Scientist: The target is eukaryotic H/ACA ribonucleoprotein complex subunit 2.

Target sequence: MGTEIVVNPKAYPLPDAQLTITILDLIQQAANYKQLKKSANEATKTLNRGISEFVVMAADIESLEILLHLPLLAEDKNVPYVFVPSKQALGRACGVTRSVIACSVTSIEGS

Starting minibinder: NREIRRLLVILIRLFRELIRLEQKIARAEERGDYRAAARYRREAEEIEEEIEEVKEELEEANERERRAAAQ

The predicted pose of the binder on its target:
Amino acid sequence: MGTEIVVNPKAYPLPDAQLTITILDLIQQAANYKQLKKSANEATKTLNRGISEFVVMAADIESLEILLHLPLLAEDKNVPYVFVPSKQALGRACGVTRSVIACSVTSIEGS
Amino acid sequence: NREIRRLLVILIRLFRELIRLEQKIARAEERGDYRAAARYRREAEEIEEEIEEVKEELEEANERERRAAAQ
Repeated sequence: MGTEIVVNPKAYPLPDAQLTITILDLIQQAANYKQLKKSANEATKTLNRGISEFVVMAADIESLEILLHLPLLAEDKNVPYVFVPSKQALGRACGVTRSVIACSVTSIEGS
Repeated sequence: NREIRRLLVILIRLFRELIRLEQKIARAEERGDYRAAARYRREAEEIEEEIEEVKEELEEANERERRAAAQ
């Protein structure tokens, strides 16, 4: 039935494996072009500022409650959000050696 | 450099729409609306194709920048 990843049932929507790979690839590209904020606190700020295009969160954390304000805020701001099953995979996509539990892809600033 | 920025803006907007479609598919399936879910999936497939095309253009634009910088 797939990999043994313990995911919180409140981590919704959780896309299939193919879409997850595509999302992580975009996260990697956004990080390369500095259009990514790599923490729940920074993601919250981008939503409040209206510069977030979408938010990605990890589903495999024990205390998902610490993230649940992000879906509510995103819905209030009409910003889509999605979960991926692994905080380690999200961290790798973000270009860091640590786990990442939430990130936000931001609008391009003009130069 | 302007071409790369434009392509990246387009790519991000396509992914935003893809994620929005995923939410619509999930809601449609939760309600048992197979016809709506199938329509949203076809739209998502079209967006994925566009994403691939834009990624190829971005790669080509990056290569042109690298070759110009190497002169």

All structures and binding outcomes here are computed predictions, not measurements.

Would the binder variant with A26V in helix 1 and N62L in helix 2 be preferred over the start?

Colleague: The start has no reliable pose, so its contacts are unknown, but it is predicted to bind better than this variant. The variant cannot be placed reliably either, leaving the loss unexplained.

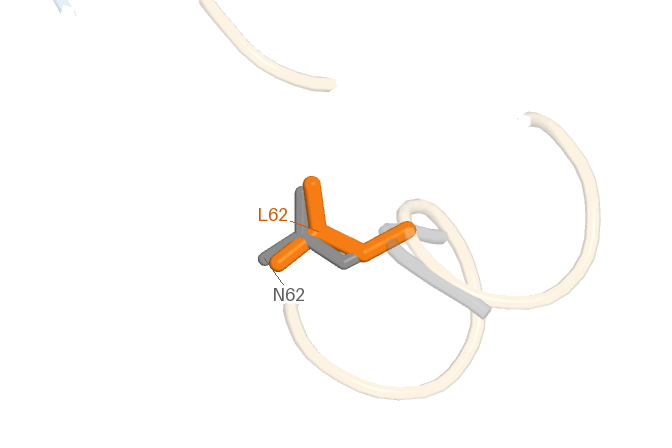
N62L, with the old binder laid onto the new pose and no target residue near enough to draw; close-ups show old side chains gray, new ones orange and target residues blue. These views use one predicted model apiece and draw its polar contacts as dashes; the text goes by what most predictions agree on, which may be fewer bonds.

Scientist: Tell me plainly whether F15M with I19L, both in helix 1, helps or harms.

Colleague: Neither, really. Predicted binding is about the same, and the pose remains uncertain. The start stays the incumbent, the best design so far and the base for each variant.

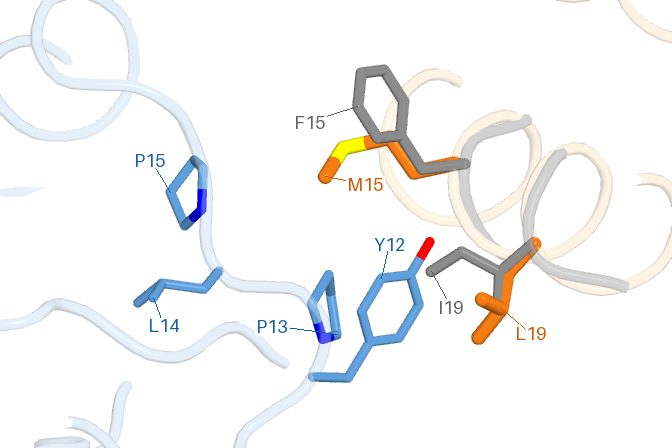
F15M and I19L near target Y12, P13, L14 and P15, with the old binder laid onto the new pose.

Scientist: What would you expect from F15L and I19A at those same positions?

Colleague: Expect roughly unchanged binding. Binder L15 grazes target Y12, P15 and L19, while binder A19 rests against target Y12. These contacts may bury too little surface to matter.

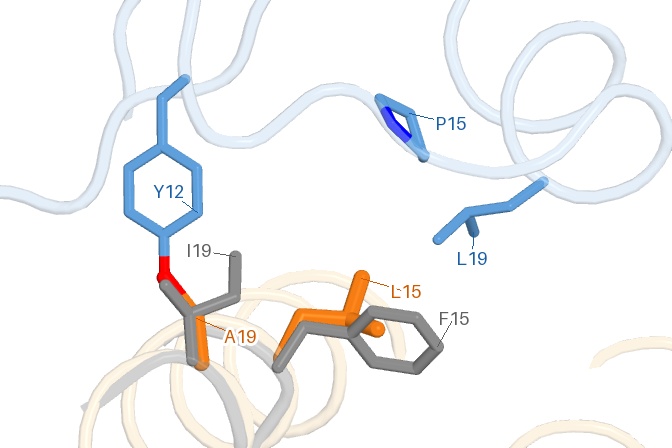
I19A and F15L near target Y12, P15 and L19, with the old binder laid onto the new pose.

Scientist: Is R16F with R27K, in helix 1, predicted to strengthen or weaken binding?

Colleague: To weaken it. Position 16 trades a positive charge for an aromatic ring, but without a dependable pose I cannot tie the loss to any contact.

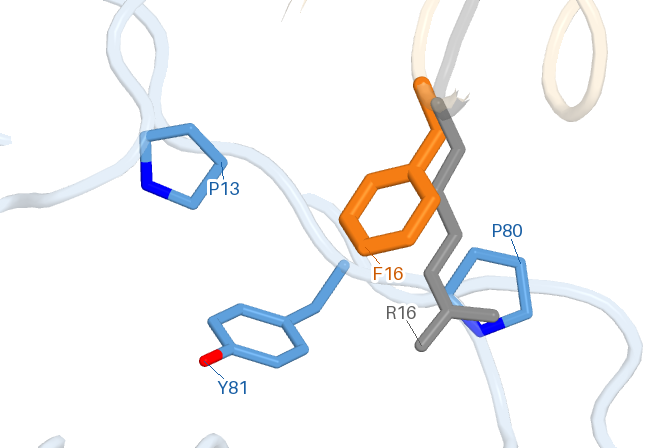
R16F near target P13, P80 and Y81, with the old binder laid onto the new pose.

Scientist: Does I19L with A26I reduce binding?

Colleague: No, predicted binding holds. Neither new side chain touches the target consistently, which fits the lack of change. The start remains the incumbent.

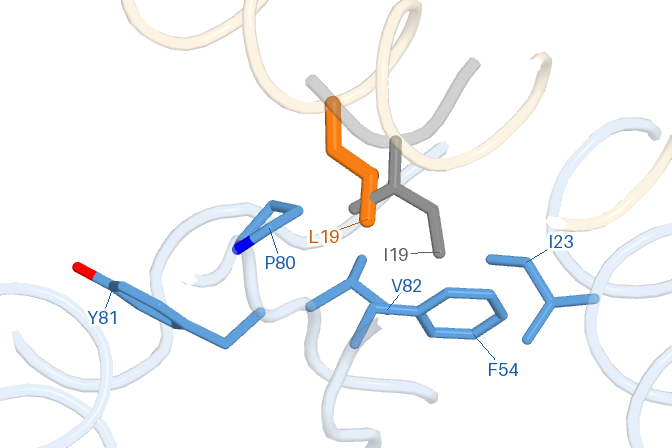
I19L with target I23, F54, P80, Y81 and V82.

Scientist: Would K55R with N62K, both in helix 2, be preferred over the incumbent?

Colleague: Yes, it is predicted to bind far better and becomes the incumbent. The binder now has a defined pose: its R55 forms a salt bridge with target D25, and its K62 hydrogen-bonds to target Q29. Those partners lie a turn apart on a target helix, so two long polar side chains may fix the binder's register along it. Neither mutation can be credited alone.

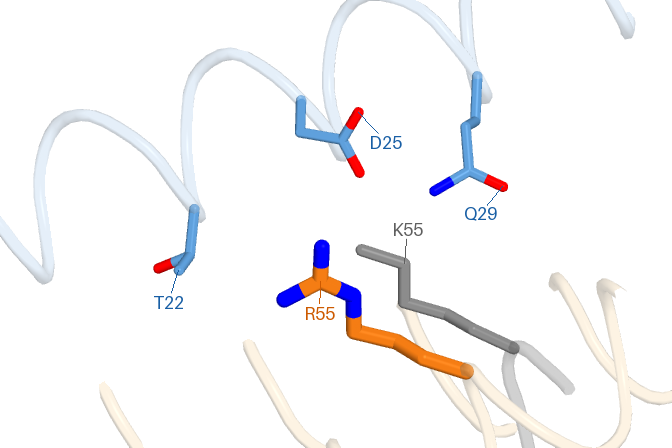
K55R with target T22, D25 and Q29.

Scientist: Binder R16 now salt-bridges target E53 and lies against P80, while binder I19 nestles among target F54, P80, Y81 and V82. Does R16D with I19V help or harm?

Colleague: It harms predicted binding, and the pose changes. Binder D16 contacts target Y81 and hydrogen-bonds to its backbone, while binder V19 moves to target Y12 and P13. Aspartate would probably repel target E53, and valine offers less to fill the hydrophobic patch.

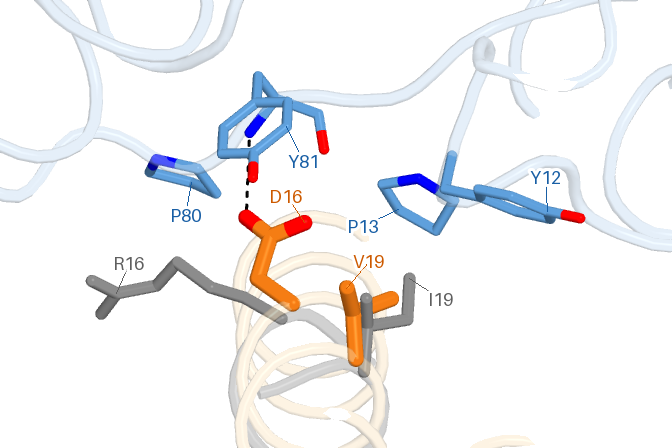
R16D and I19V near target Y12, P13, P80 and Y81, with the old binder laid onto the new pose.

Scientist: Binder E30, in helix 1, hydrogen-bonds to target Y12, and binder K62 to target Q29. What would you expect from E30V with K62Q?

Colleague: Expect stronger binding, probably, so both carry forward. Binder V30 only brushes target Y12, but binder Q62 hydrogen-bonds to target Q29 and Y33. An amide can both donate and accept hydrogen bonds, which may suit this site, though E30V could also contribute.

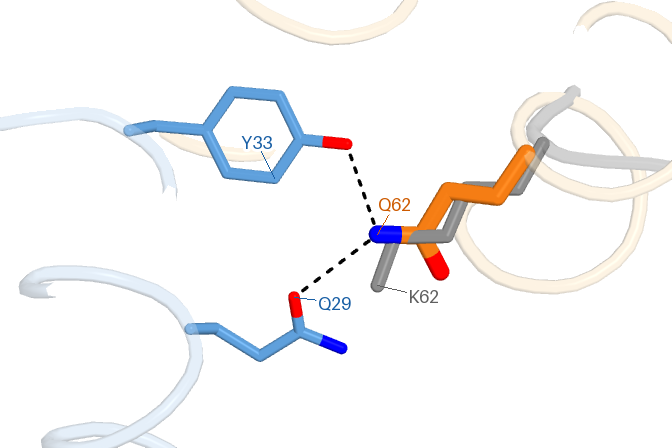
K62Q with target Q29 and Y33.

Scientist: Binder F15 sits against target T22, I23, L26 and F54, beside the patch holding binder I19. Is F15L with I19L predicted to strengthen or weaken binding?

Colleague: To weaken it greatly. Binder L15 loses target T22, and binder L19 keeps only target V82. Binder I12 shifts from target Q35 to L26, binder R5 loses its salt bridge to target E109, and binder Q23 leaves target P13. Shape seems to matter here: leucine is hydrophobic too, but lacks phenylalanine's breadth and branches differently from isoleucine.

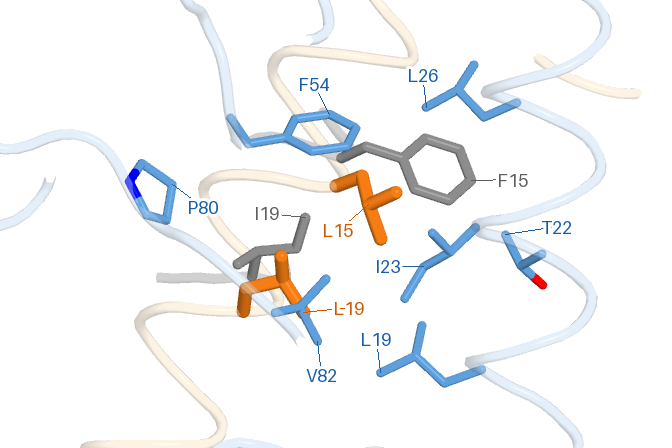
F15L and I19L with target L19, T22, I23, L26, F54, P80 and V82.

Scientist: Binder E22, in helix 1, leans on target L19, and binder R55 pairs with target D25. Does E22D with R55Q reduce binding?

Colleague: Yes, predicted binding falls. Binder D22 still meets target L19, but binder Q55 hardly reaches target D25, and binder R20 loses its hydrogen bond to target N78. The missing salt bridge is a plausible cause.

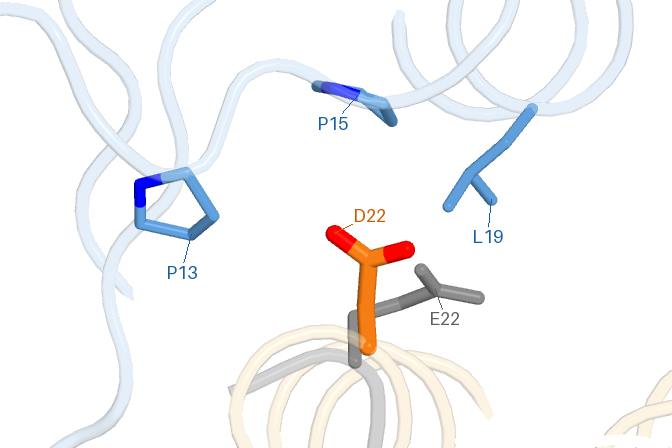
E22D with target P13, P15 and L19.

Scientist: Binder I12, in helix 1, contacts target Q35, E53 and V105, and binder Q62 bonds to target Q29 and Y33. Would I12W with Q62Y be preferred?

Colleague: No, the incumbent is predicted to bind far better. The variant has no trustworthy pose. Large rings may crowd these sites, but there are no contacts to confirm that.

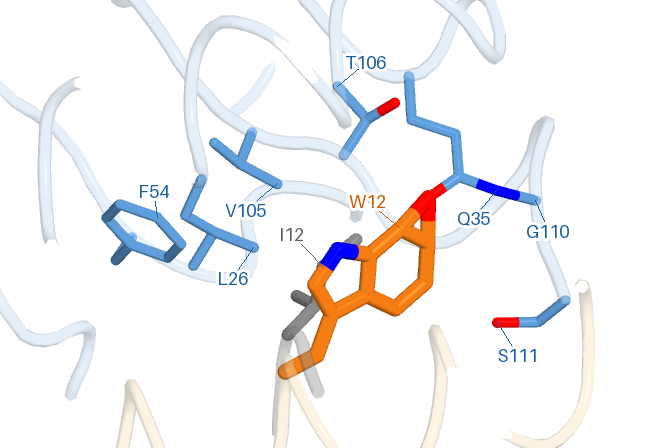
I12W with target residues including L26, Q35, F54 and V105.

Scientist: Binder R16 pairs with target E53, while binder A26 touches target Y12 and makes a backbone hydrogen bond with it. Plainly, does R16D with A26L help or harm?

Colleague: It harms predicted binding severely, and no clear pose remains. Charge repulsion near target E53 is again a likely factor, and the larger leucine may add to the cost.

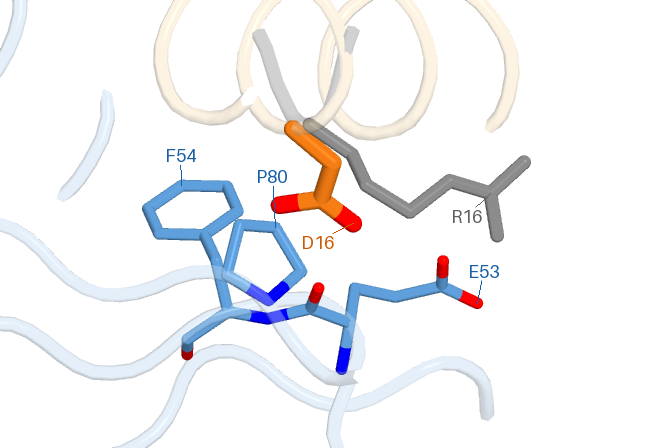
R16D near target E53, F54 and P80, with the variant laid onto the earlier design's pose.

Scientist: What would you expect from A26W with Q62L, changing the residue against target Y12 and the one bonded to target Q29 and Y33?

Colleague: Expect weaker binding, likely. Binder W26 still lies against target Y12, but binder L62 merely skims target Y33, and binder R20 loses its bond to the backbone of target N78. Leucine's side chain cannot hydrogen-bond, which may explain part of the drop.

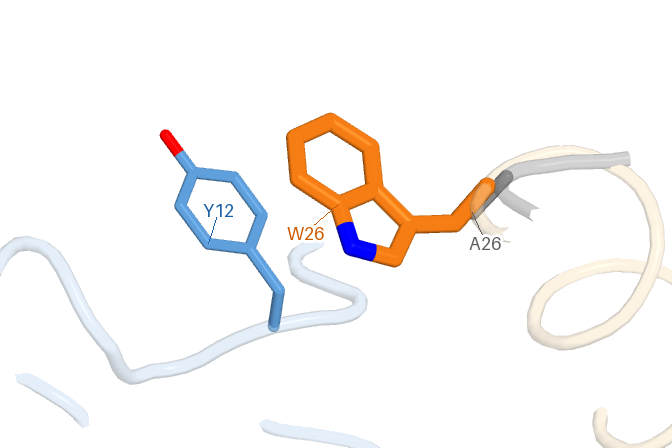
A26W with target Y12.

Scientist: Binder L8, in helix 1, rests on target Y33, and binder I19 on target F54, P80, Y81 and V82. Is L8N with I19V predicted to strengthen or weaken binding?

Colleague: To weaken it sharply. Binder N8 hydrogen-bonds to target Q29 and Q35, while binder Q62 loses target Q29 and binder V19 falls short of target F54. The asparagine may simply compete for a partner already in use, while both mutations give up hydrophobic packing.

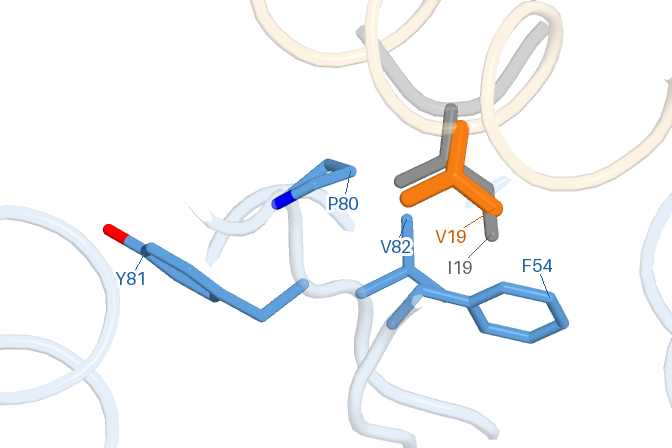
I19V with target F54, P80, Y81 and V82.

Scientist: Take binder R16, on target E53 and P80, and binder Q62, bonded to target Q29 and Y33. Does R16K with Q62Y reduce binding?

Colleague: Yes, the predicted loss is large. Binder K16 keeps the salt bridge and packing, whereas binder Y62 lies against target Y33 without the hydrogen bonds. Binder I12 also leaves target Q35. That points toward position 62, though it does not clear the lysine.

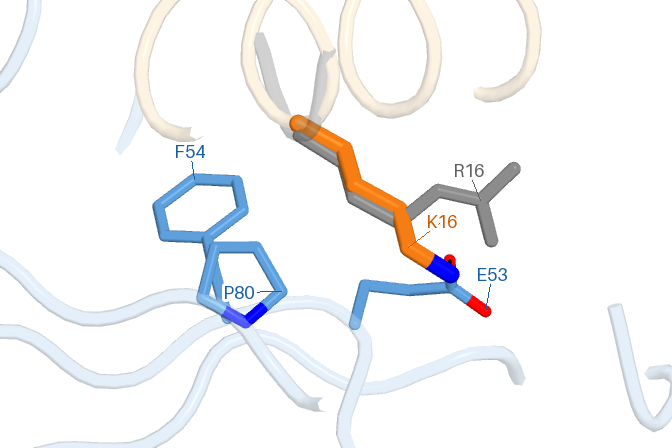
R16K with target E53, F54 and P80.

Scientist: Would R55Y with Q62S be preferred, replacing the helix 2 partners of target D25, Q29 and Y33?

Colleague: No, the incumbent's predicted binding is far stronger. Binder Y55 hydrogen-bonds to target D25, and binder S62 makes no lasting contact. The bonds from binder R20 and A26 to target N78 and Y12, respectively, also go. A neutral hydroxyl probably substitutes poorly for a charge pair, and serine looks too short.

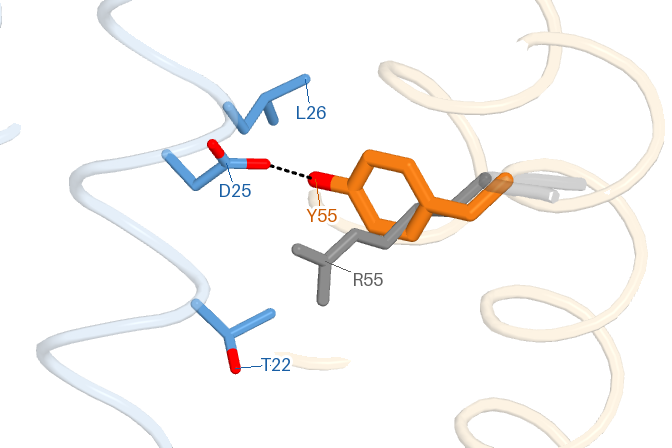
R55Y with target T22, D25 and L26.

Scientist: Binder I19 occupies the patch around target F54, and binder R55 pairs with target D25. Does I19E with R55G help or harm?

Colleague: It harms predicted binding greatly, leaving no credible pose. Burying glutamate on a hydrophobic surface is probably costly, while glycine removes the salt-bridging side chain and may loosen helix 2.

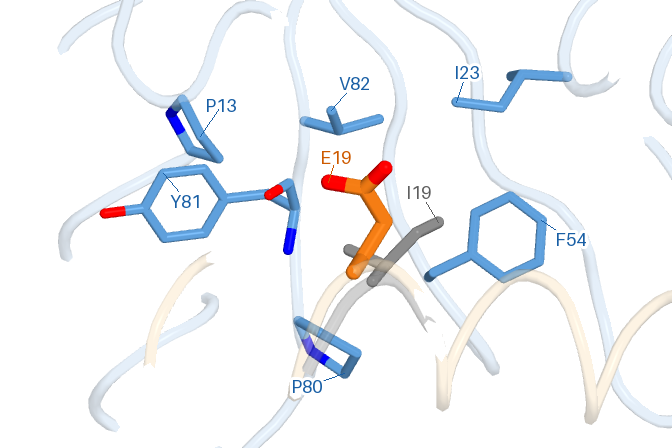
I19E near target I23, F54, P80, Y81 and V82, with the variant laid onto the earlier design's pose.

Scientist: Binder R5, early in helix 1, bonds to the backbone of target Y33 and salt-bridges target E109. Binder R16 pairs with target E53. What would you expect from R5T with R16Y?

Colleague: Expect much weaker binding. The binder can no longer be placed with confidence, perhaps because both mutations remove positive charges that face target acids.

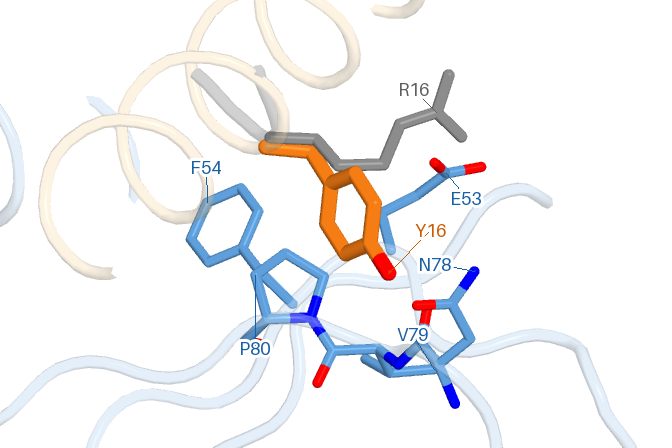
R16Y near target E53, F54, N78, V79 and P80, with the variant laid onto the earlier design's pose.

Scientist: Binder L18, in helix 1, just grazes target L19, and binder E48, in helix 2, has no consistent partner. Does L18V with E48R reduce binding?

Colleague: No, it increases predicted binding, and both carry forward. Binder R48 salt-bridges target D16 and lies against target L19, which binder V18 still only grazes. Binder R55 gains packing against target T22, although binder I12 loses target Q35 and binder A26 its backbone bond with target Y12. Reversing the charge near target D16 is the likelier explanation, but no variant isolates it.

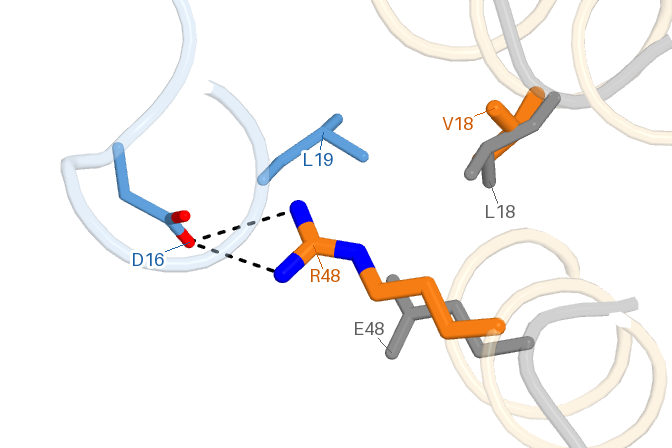
E48R and L18V with target D16 and L19.

Scientist: Which design ranks best overall?

Colleague: The one carrying L18V, E30V, E48R, K55R and N62Q relative to the start. It has a confidently modelled interface and far better predicted binding than the start.

Its sequence: NREIRRLLVILIRLFREVIRLEQKIARAEVRGDYRAAARYRREAEEIREEIEEVREELEEAQERERRAAAQ

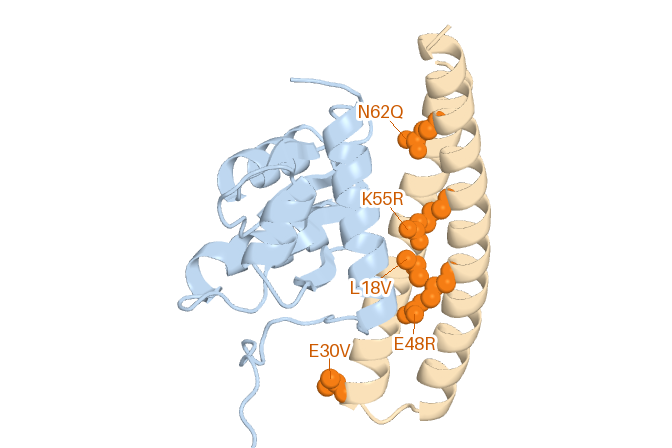
The whole final complex, with the target pale blue, the binder pale orange and side chains that differ from the start as orange spheres.

Scientist: What does this target want from a binder?

Colleague: The predictions favor a closely fitted hydrophobic face on helix 1. Binder F15 covers target T22, I23, L26 and F54, and binder I19 fits target F54, P80, Y81 and V82. Binder I4 and L8 meet target Y33, binder L11 meets target L26, and binder I12 meets target E53 and V105.

Around that face, they favor positive charges opposite the target's acids: binder R16, R27, R48 and R55 pair with target E53, E75, D16 and D25, respectively. Hydrogen bonds complete the rim, from binder R20 to target N78 and from a glutamine at binder position 62 to target Q29 and Y33.

Because the mutations come in pairs, single-position preferences remain inferences. With that caution, the predictions favor avoiding smaller or reshaped side chains at binder positions 15 and 19, polar ones at 8 and 19, a bulky ring at 12, loss of positive charge at 5, 16 or 55, and anything at 62 that gives up glutamine's hydrogen bonds.